# Sequence changes in a minibinder against dephospho-CoA kinase

The target is dephospho-CoA kinase from Bdellovibrionota.

Target sequence: MKLKNKFNRVEPERRLYKLDIPVIGLTGGIATGKSTVSKILKDKGLAIVDADKLVKEIYALPGTLAFIGREFPDVMQDGVIQFQLLRQKVFSDKTVKATIENLIYQQLPQTFQKAFEKLDRPKLLVYDVPLLFEKNLQDYCDVNVLVYAPRKIQRARLITRDGHVESMADNILDQQMDIEDKKLKAEFIIDNSGTEAELSEEINQFLRQVTE

Starting binder sequence: SDLLKEIGELLAEMFQLLESLPVSDDPEEVKEELIELFEEVMEAFEQLEEELERNGGGNSEELRKVRKMRREVEKLFKVMMKIVEEEIERRKRQ

Predicted starting complex, target first:
Amino acid sequence: MKLKNKFNRVEPERRLYKLDIPVIGLTGGIATGKSTVSKILKDKGLAIVDADKLVKEIYALPGTLAFIGREFPDVMQDGVIQFQLLRQKVFSDKTVKATIENLIYQQLPQTFQKAFEKLDRPKLLVYDVPLLFEKNLQDYCDVNVLVYAPRKIQRARLITRDGHVESMADNILDQQMDIEDKKLKAEFIIDNSGTEAELSEEINQFLRQVTE
Amino acid sequence: SDLLKEIGELLAEMFQLLESLPVSDDPEEVKEELIELFEEVMEAFEQLEEELERNGGGNSEELRKVRKMRREVEKLFKVMMKIVEEEIERRKRQ
């Protein structure tokens, strides 16, 4: 599957990870169903790299374990990162947060390359990244697509029958860029506010627009 | 410290993790990660309640609101665990 030439807009020197092939930035919002869309795209034969899985792999690297063990020994137990303790330290200390983010950033290119080499020589990559716009990654992708649902639907999906947690739902949604602001920034929308059949058609329409 | 913001961030992670459940290769790992995040949320609530008790004398309007939020999150977690456990059981039946 190949991106239409008119969308192949980013030169390799400026493209995400300096890739020689075009990149679709796939993003969404909390409770918009991005994971479902990502799986459907993968089942249709698109090569996908998941940014959250790269971060998980980075935490498993021996170099990462050694670094965290030296810098933050109090979050280690029996040679294993106690992620509850690390998260507490990150939340309470902006210097620790910056150190961890820099560590992740420094390891991403090599970790991505290893994941990319396992793919069967794709002509198009989907980069699945929840915080595409918050991290200003959109300019490094040839096409940016948002898995969309209006905020009312996001909130309804977060609220339990027994909870009626409207104020907590808004606090959760406010941790990310508002979905309507993301919609203004994305070139393409996959609307997931309806049925599974409607979602399938939205995905098919997107692919017909951008791929050959 | 902005403990309420931290609680919001942790809850957002819990919902993103739960959203991944239908397509996850390892629903037991999803369950374990949800439990860890919930424990972090409960610890953040405890710290927030302690701060409010020191500042407001233990009976403030804000402390009452936070305790209500904590109870709502406990109910939410029970629902999340039911969803995860049902998915694990469904996959055992094939």

All structures and all effects of sequence changes described here are computed predictions, not measurements.

## 1. E19R+E72Q

The first round replaces two binder glutamates. Glu19, in helix 1, hydrogen-bonds to the backbone of target Gly33 and Lys34, while Glu72, in helix 3, rests against target Val165. With E19R+E72Q in place, the binder is predicted to underperform the parent sequence, here the starting design. The variant has no reliably modelled position on the target, so its contacts cannot be read. A long, positive arginine may suit that backbone poorly, but either change could be responsible.

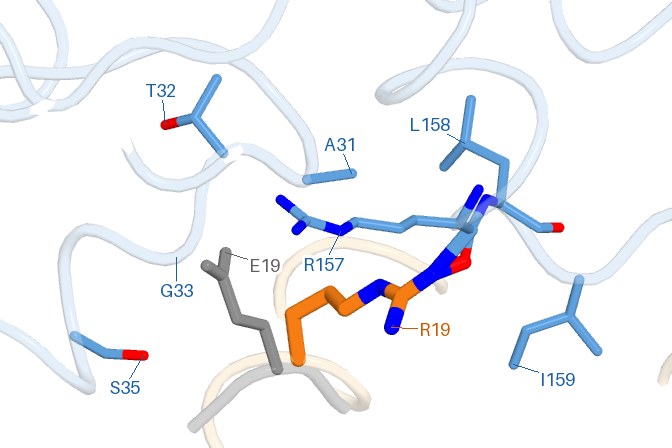
E19R beside target Ala31, Gly33 and Ser35, with the old side chain in gray, the new one in orange and target residues in blue. The close-ups each come from a single predicted structure, whose polar contacts are dashed; the text counts only contacts that most of the models share.

## 2. M69Q+V79T

Both changes make helix 3 more polar. Binder Met69 lies against target Met168, and binder Val79 has no consistent partner. The computed result of M69Q+V79T is tighter binding, and the variant becomes the parent sequence. Gln69 keeps the Met168 contact, while Thr79 grazes target Asp162 and His164. Polar side chains may suit this edge of the interface, although such small differences in contact do little to explain the gain or assign it to either change.

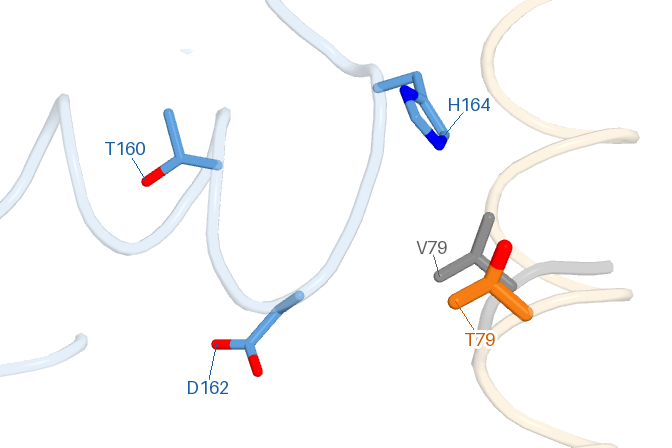
V79T with target Thr160, Asp162 and His164.

## 3. E72K

In the new parent sequence, binder Glu72 hydrogen-bonds to target Ser167, including its backbone. Given E72K, which reverses the charge, the variant is expected to fall short of the parent sequence in binding. Lys72 only brushes target His164 and Ser167. Binder Gln69 also loses target Met168, binder Leu76 loses target Val165, and the backbone bond from binder Glu19 to target Ser35 disappears. Lysine cannot accept hydrogen bonds as a carboxylate does, which probably loosens helix 3. Glu72 stays.

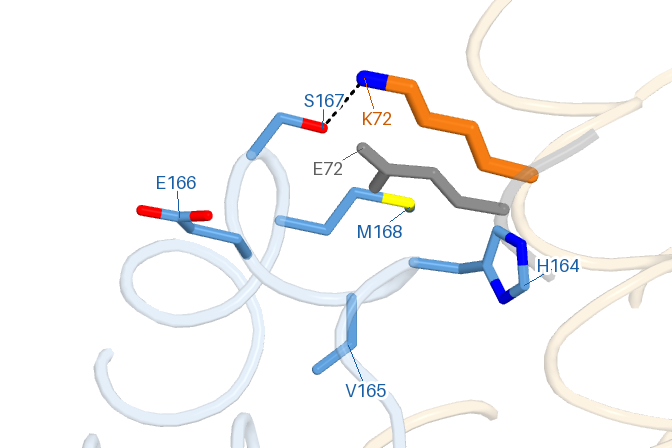
E72K with the target loop from His164 to Met168.

## 4. Q16A

Binder Gln16, in helix 1, makes marginal contact with target Ile30 and Gln176. The Q16A variant is predicted to keep its affinity. Alanine has no stable contact with the target, which suggests that the glutamine contributes little. The change is not carried forward.

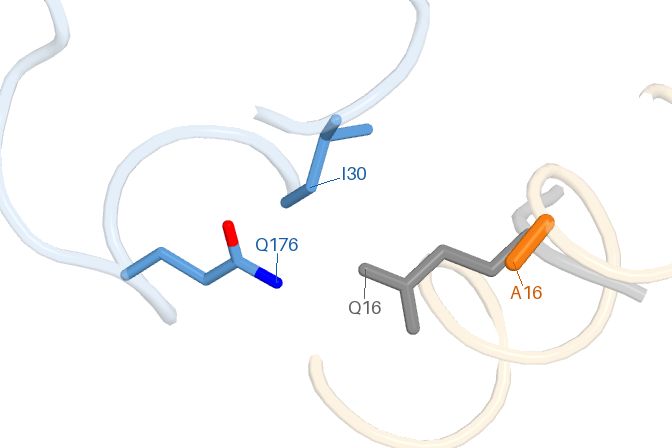
Q16A with target Ile30 and Gln176.

## 5. E33D

Binder Glu33, in helix 2, forms a salt bridge with target Lys56. With E33D in place, the binder is predicted to match the parent sequence. The shorter aspartate keeps the bridge, presumably because the flexible lysine can reach either carboxylate. The parent sequence retains Glu33.

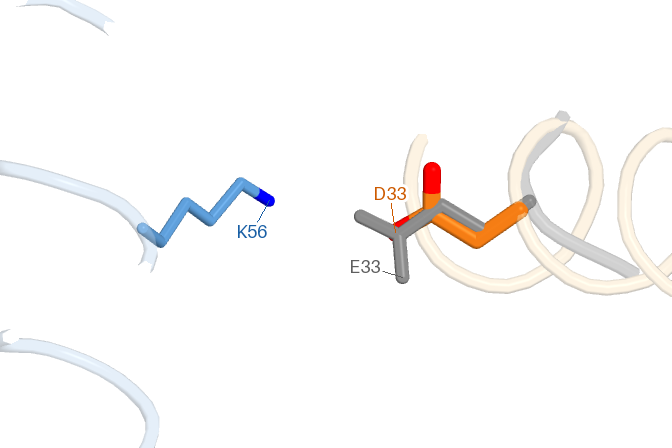
E33D with target Lys56.

## 6. E6F

Near the start of helix 1, binder Glu6 lies against target Phe91. The calculation for E6F gives tighter binding, and the change is carried forward. Phe6 keeps the Phe91 contact and extends to target Arg87 and Gln88. An aromatic ring is probably a better partner than a carboxylate for both the target's ring and the aliphatic parts of its neighbours.

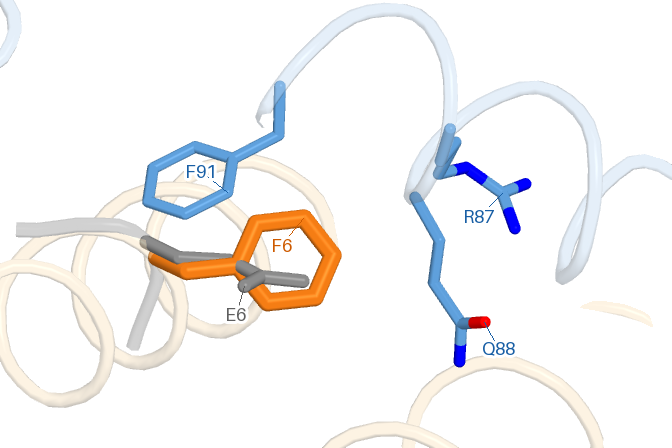
E6F with target Arg87, Gln88 and Phe91.

## 7. E40R+E72K

Binder Glu40, in helix 2, contacts target Gln84 and forms a salt bridge with target Arg87, while binder Glu72 now rests on target His164. Given E40R+E72K, the variant is expected to fall far short of the parent sequence in binding and is discarded. No dependable arrangement of the complex emerges. E72K was already unfavorable alone, and an arginine facing Arg87 plausibly adds repulsion, although E40R is not tested separately.

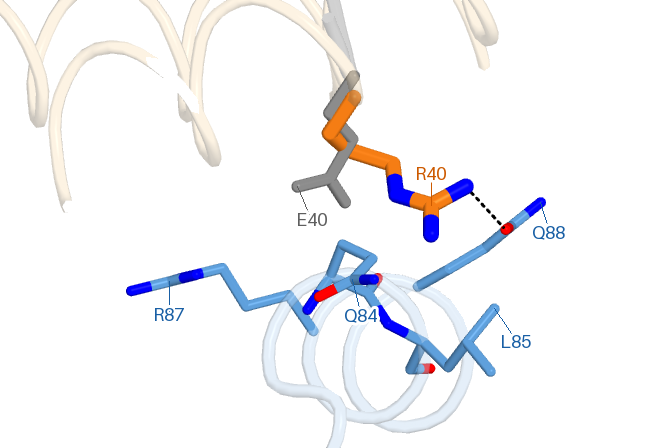
E40R with target Gln84, Arg87 and Gln88.

## 8. G8S+E72Y

Binder Gly8, in helix 1, lightly touches target Asn171, Ile172 and Gln175, and binder Glu72 contacts target His164. The G8S+E72Y variant is predicted to lose affinity and is set aside. Ser8 settles against Asn171 and Gln175. Tyr72 hydrogen-bonds to the backbone of target Leu158 and lies against target Val165 and Met168, while binder Asp2 loses target Phe91. The added contacts do not explain the decline. Removal of the carboxylate at position 72 may be the cause, but it is not isolated here.

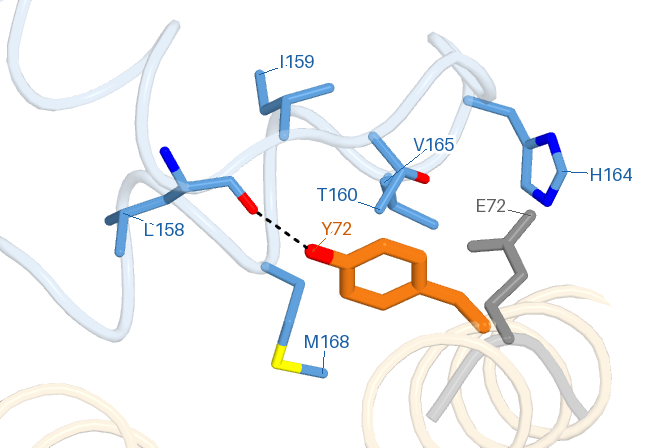
E72Y with target Leu158, His164, Val165 and Met168.

## 9. D2M

Binder Asp2, at the tip of helix 1, touches target Phe91. With D2M in place, the modelled binder performs about as well as the parent sequence, which remains unchanged. Met2 keeps the contact, and binder Glu9 also reaches Phe91. The helix end may be too exposed for a hydrophobic side chain to add much.

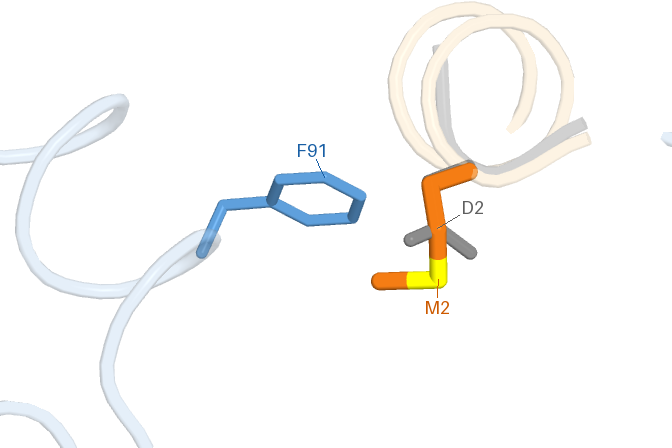
D2M with target Phe91.

## 10. L4H

Binder Leu4, in helix 1, hydrogen-bonds through its backbone to target Asn171. Computed binding for L4H is essentially unaltered, and Leu4 stays. His4 preserves that bond, adds a side-chain bond to Asn171 and touches target Met168. Binder Gln69 gains a bond to the backbone of target Ser167, and binder Leu76 meets target His164. These additions bring no evident benefit, perhaps because exposed hydrogen bonds largely replace bonds to water.

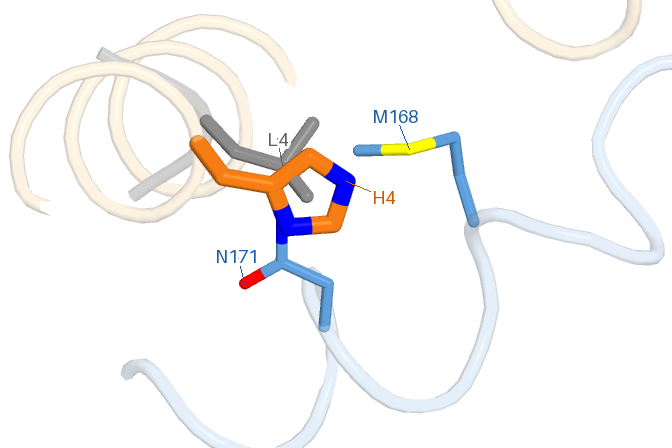
L4H with target Met168 and Asn171.

## 11. G8Y+E9F

This round places adjacent aromatic rings in helix 1. Binder Gly8 only skims target Asn171, Ile172 and Gln175, and binder Glu9 rests on Gln175. Given G8Y+E9F, the variant is expected to surpass the parent sequence in binding, and both changes are kept.

Tyr8 lies across target Met168, Asn171 and Gln175, while Phe9 meets target Phe91, which binder Asp2 no longer touches. Binder Val73 gains Met168, and binder Glu19 bonds to the backbone of target Ala31. Tyrosine probably fills space that glycine left empty, while Phe9 joins Phe6 in an aromatic cluster around Phe91. Their separate contributions are unknown.

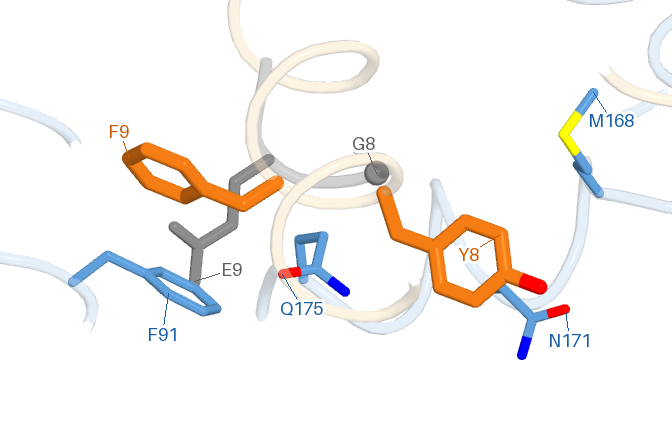
G8Y+E9F with target Phe91, Met168, Asn171 and Gln175.

## 12. K75A

Binder Lys75, in helix 3, has no persistent partner on the target. The K75A variant is predicted to retain its affinity. Ala75 contacts target His164, but neither this small contact nor the lost charge appears to matter much. Lys75 is retained.

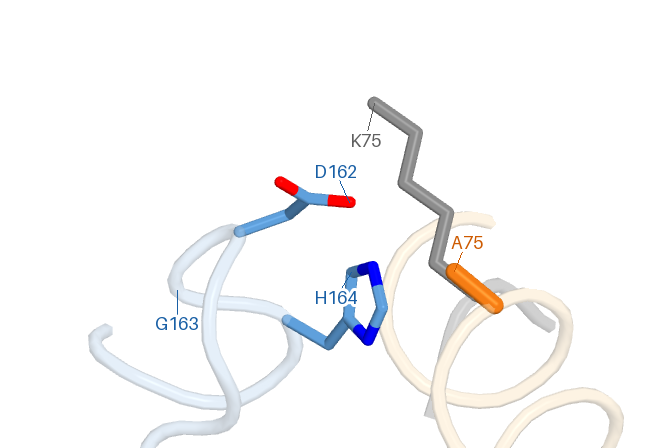
K75A with target Asp162, Gly163 and His164.

## 13. F15M+E72H

Binder Phe15, in helix 1, sits against target Leu158 and Ile172, while binder Glu72 touches target His164 and hydrogen-bonds to target Ser167. With F15M+E72H in place, the binder is predicted to underperform the parent sequence, so neither change is kept. Met15 holds Leu158 but loses Ile172. His72 stays against His164 and bonds to its backbone in place of Ser167, and binder Leu76 loses target Val165. Poorer filling of the hydrophobic patch, loss of the carboxylate, or both could be responsible.

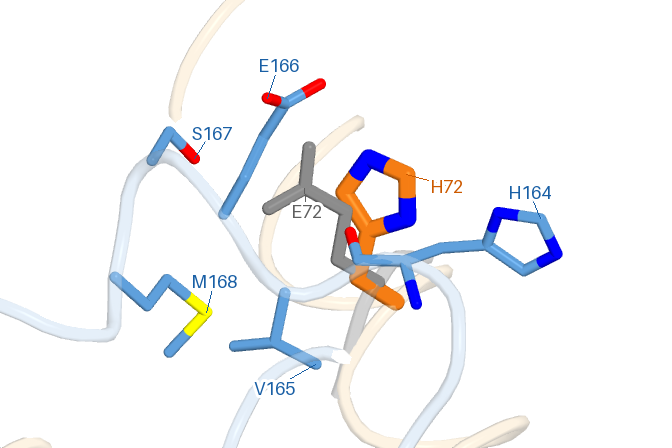
E72H with target residues His164 to Met168.

## 14. E19G

The side chain of binder Glu19 hydrogen-bonds to the backbone of target Ala31, Gly33 and Lys34, and its own backbone bonds to target Ser35. For E19G, the computed binding is tighter, and the variant becomes the parent sequence. Gly19 keeps only the Ser35 bond. Binder Pro22 now rests on Ser35, while binder Glu72 leaves target His164.

The glutamate's bonds may not repay the cost of burying its charge, and removing the side chain may let helix 1 sit closer. A preference for little bulk would also fit the result with arginine in round 1.

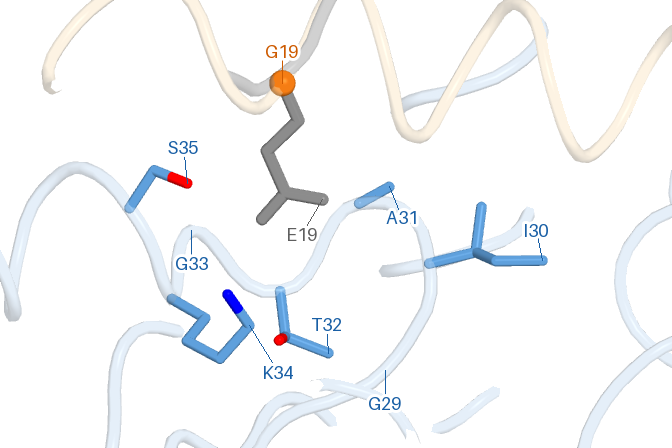
E19G with the target segment from Gly29 to Ser35.

## 15. A12Q+E36Q

Binder Ala12, in helix 1, contacts target Gln175, and binder Glu36, in helix 2, grazes target Phe83, Gln84 and Arg87. Given A12Q+E36Q, the variant is expected to roughly equal the parent sequence in binding and is not adopted. Gln12 keeps Gln175, reaches target Ile30 and hydrogen-bonds to target Gln176, while Gln36 remains peripheral. There seems to be room at position 12, but no net reward for this pair.

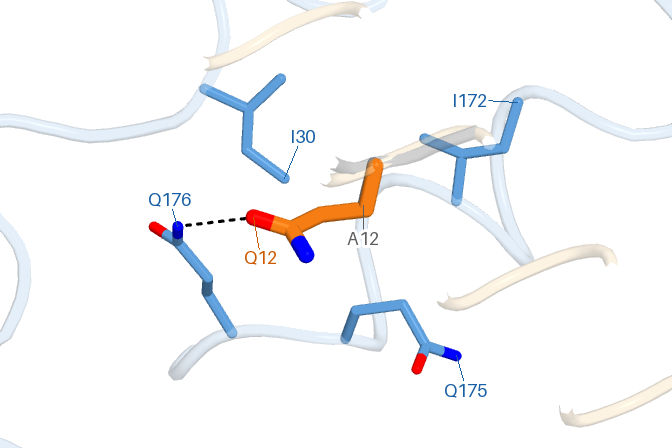
A12Q with target Ile30, Gln175 and Gln176.

## 16. L18Y+M80R

Neither binder Leu18, in helix 1, nor binder Met80, in helix 3, contacts the target consistently. The L18Y+M80R variant is predicted to keep its affinity, and the parent sequence stands. Tyr18 remains unengaged, whereas Arg80 bonds to the backbone of target Arg157 and Leu158. Binder Glu72 trades target Ser167 for the backbone of target Val165, binder Leu76 gains target Thr160, and binder Phe15 loses Val165. These gains and losses may cancel.

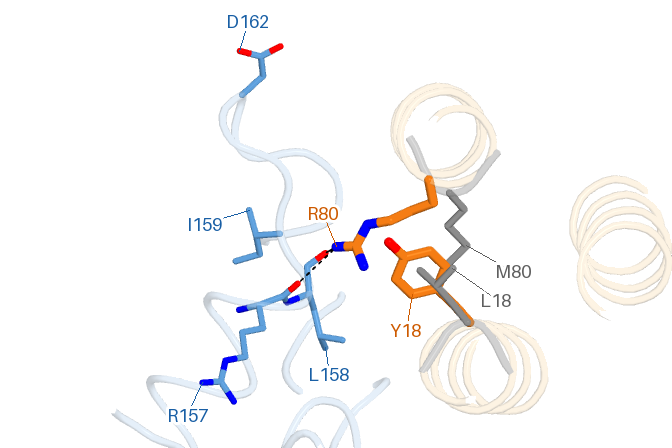
L18Y+M80R with target Arg157, Leu158, Ile159 and Asp162.

## 17. Y8F+E36L

Binder Tyr8 lies against target Met168 and Asn171 and hydrogen-bonds to the latter, while binder Glu36 sits at the margin of target Phe83, Gln84 and Arg87. With Y8F+E36L in place, the binder is predicted to match the parent sequence, which is retained. Phe8 preserves the packing without the hydrogen bond, and Leu36 has no lasting contact. The ring at position 8 therefore seems to matter more than its hydroxyl.

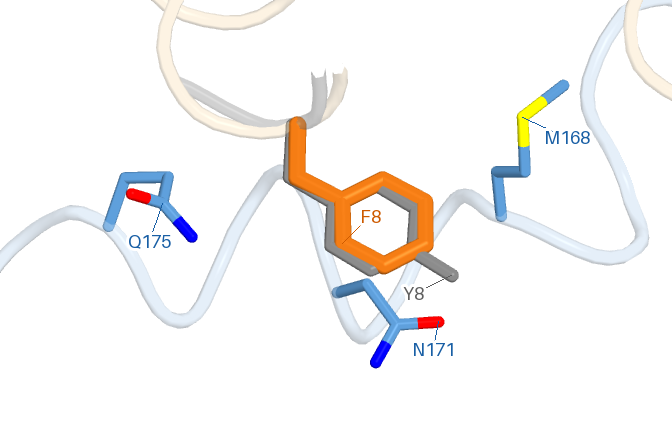
Y8F with target Met168, Asn171 and Gln175.

## 18. F9N+E33R

Binder Phe9 rests on target Phe91, and binder Glu33 pairs with target Lys56. The computed outcome of F9N+E33R is weaker binding, and the variant is dropped. Asn9 leaves Phe91 and only brushes target Gln175, while Arg33 finds no stable partner. Binder Gly19 and Pro22 also lose target Ser35, and binder Asp25 loses its salt bridge to target Lys53. Both the missing ring and the positive charge near Lys56 are plausible causes.

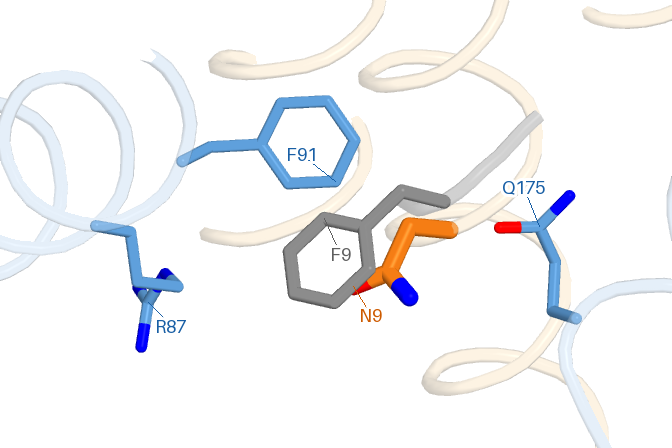
F9N with target Arg87, Phe91 and Gln175.

## The final design and the target's preferences

The best design is the parent sequence from round 14, carrying E6F+G8Y+E9F+E19G+M69Q+V79T. It is predicted to bind far better than the starting design, with a confidently modelled interface.

Final binder sequence: SDLLKFIYFLLAEMFQLLGSLPVSDDPEEVKEELIELFEEVMEAFEQLEEELERNGGGNSEELRKVRKQRREVEKLFKTMMKIVEEEIERRKRQ

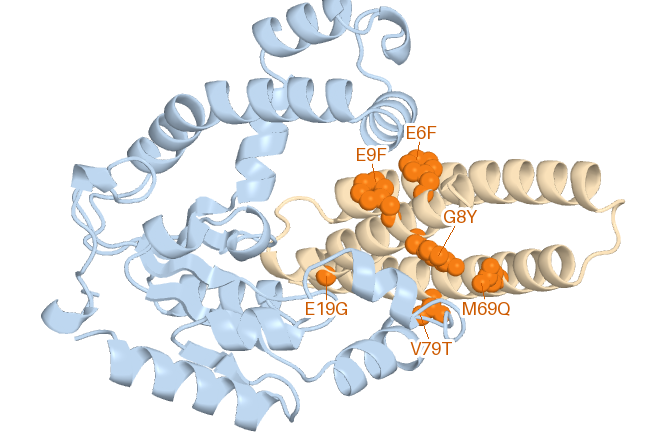
The final complex, with the target in pale blue, the binder in pale orange and the side chains that differ from the start as orange spheres.

The predictions favor aromatic side chains along helix 1: binder Phe6 and Phe9 around target Phe91, and tyrosine or phenylalanine at position 8 against target Met168 and Asn171. Binder Leu11 and Phe15 cover the hydrophobic surface around target Ile172. At position 19, glycine is favored over glutamate, with binder Pro22 and Val23 lying against target Ser35 and Lys39.

The favored design also meets the target's positive charges with acids. Binder Asp25 pairs with target Lys53, binder Glu29 and Glu33 with target Lys56, and binder Glu40 with target Arg87; aspartate serves equally at position 33. On helix 3, binder Gln69 and Val73 contact target Met168, and binder Glu72 bonds to target Ser167. Every variant replacing Glu72 fares worse, although only lysine is tested alone.

The predictions argue against lysine at binder position 72 and, less directly because the changes come in pairs, against arginine at 19, 33 or 40 and the loss of the rings at 9 or 15. They show little benefit from the changes tried at binder positions 2, 4, 12, 16, 18, 36, 75 and 80, even where those add contacts.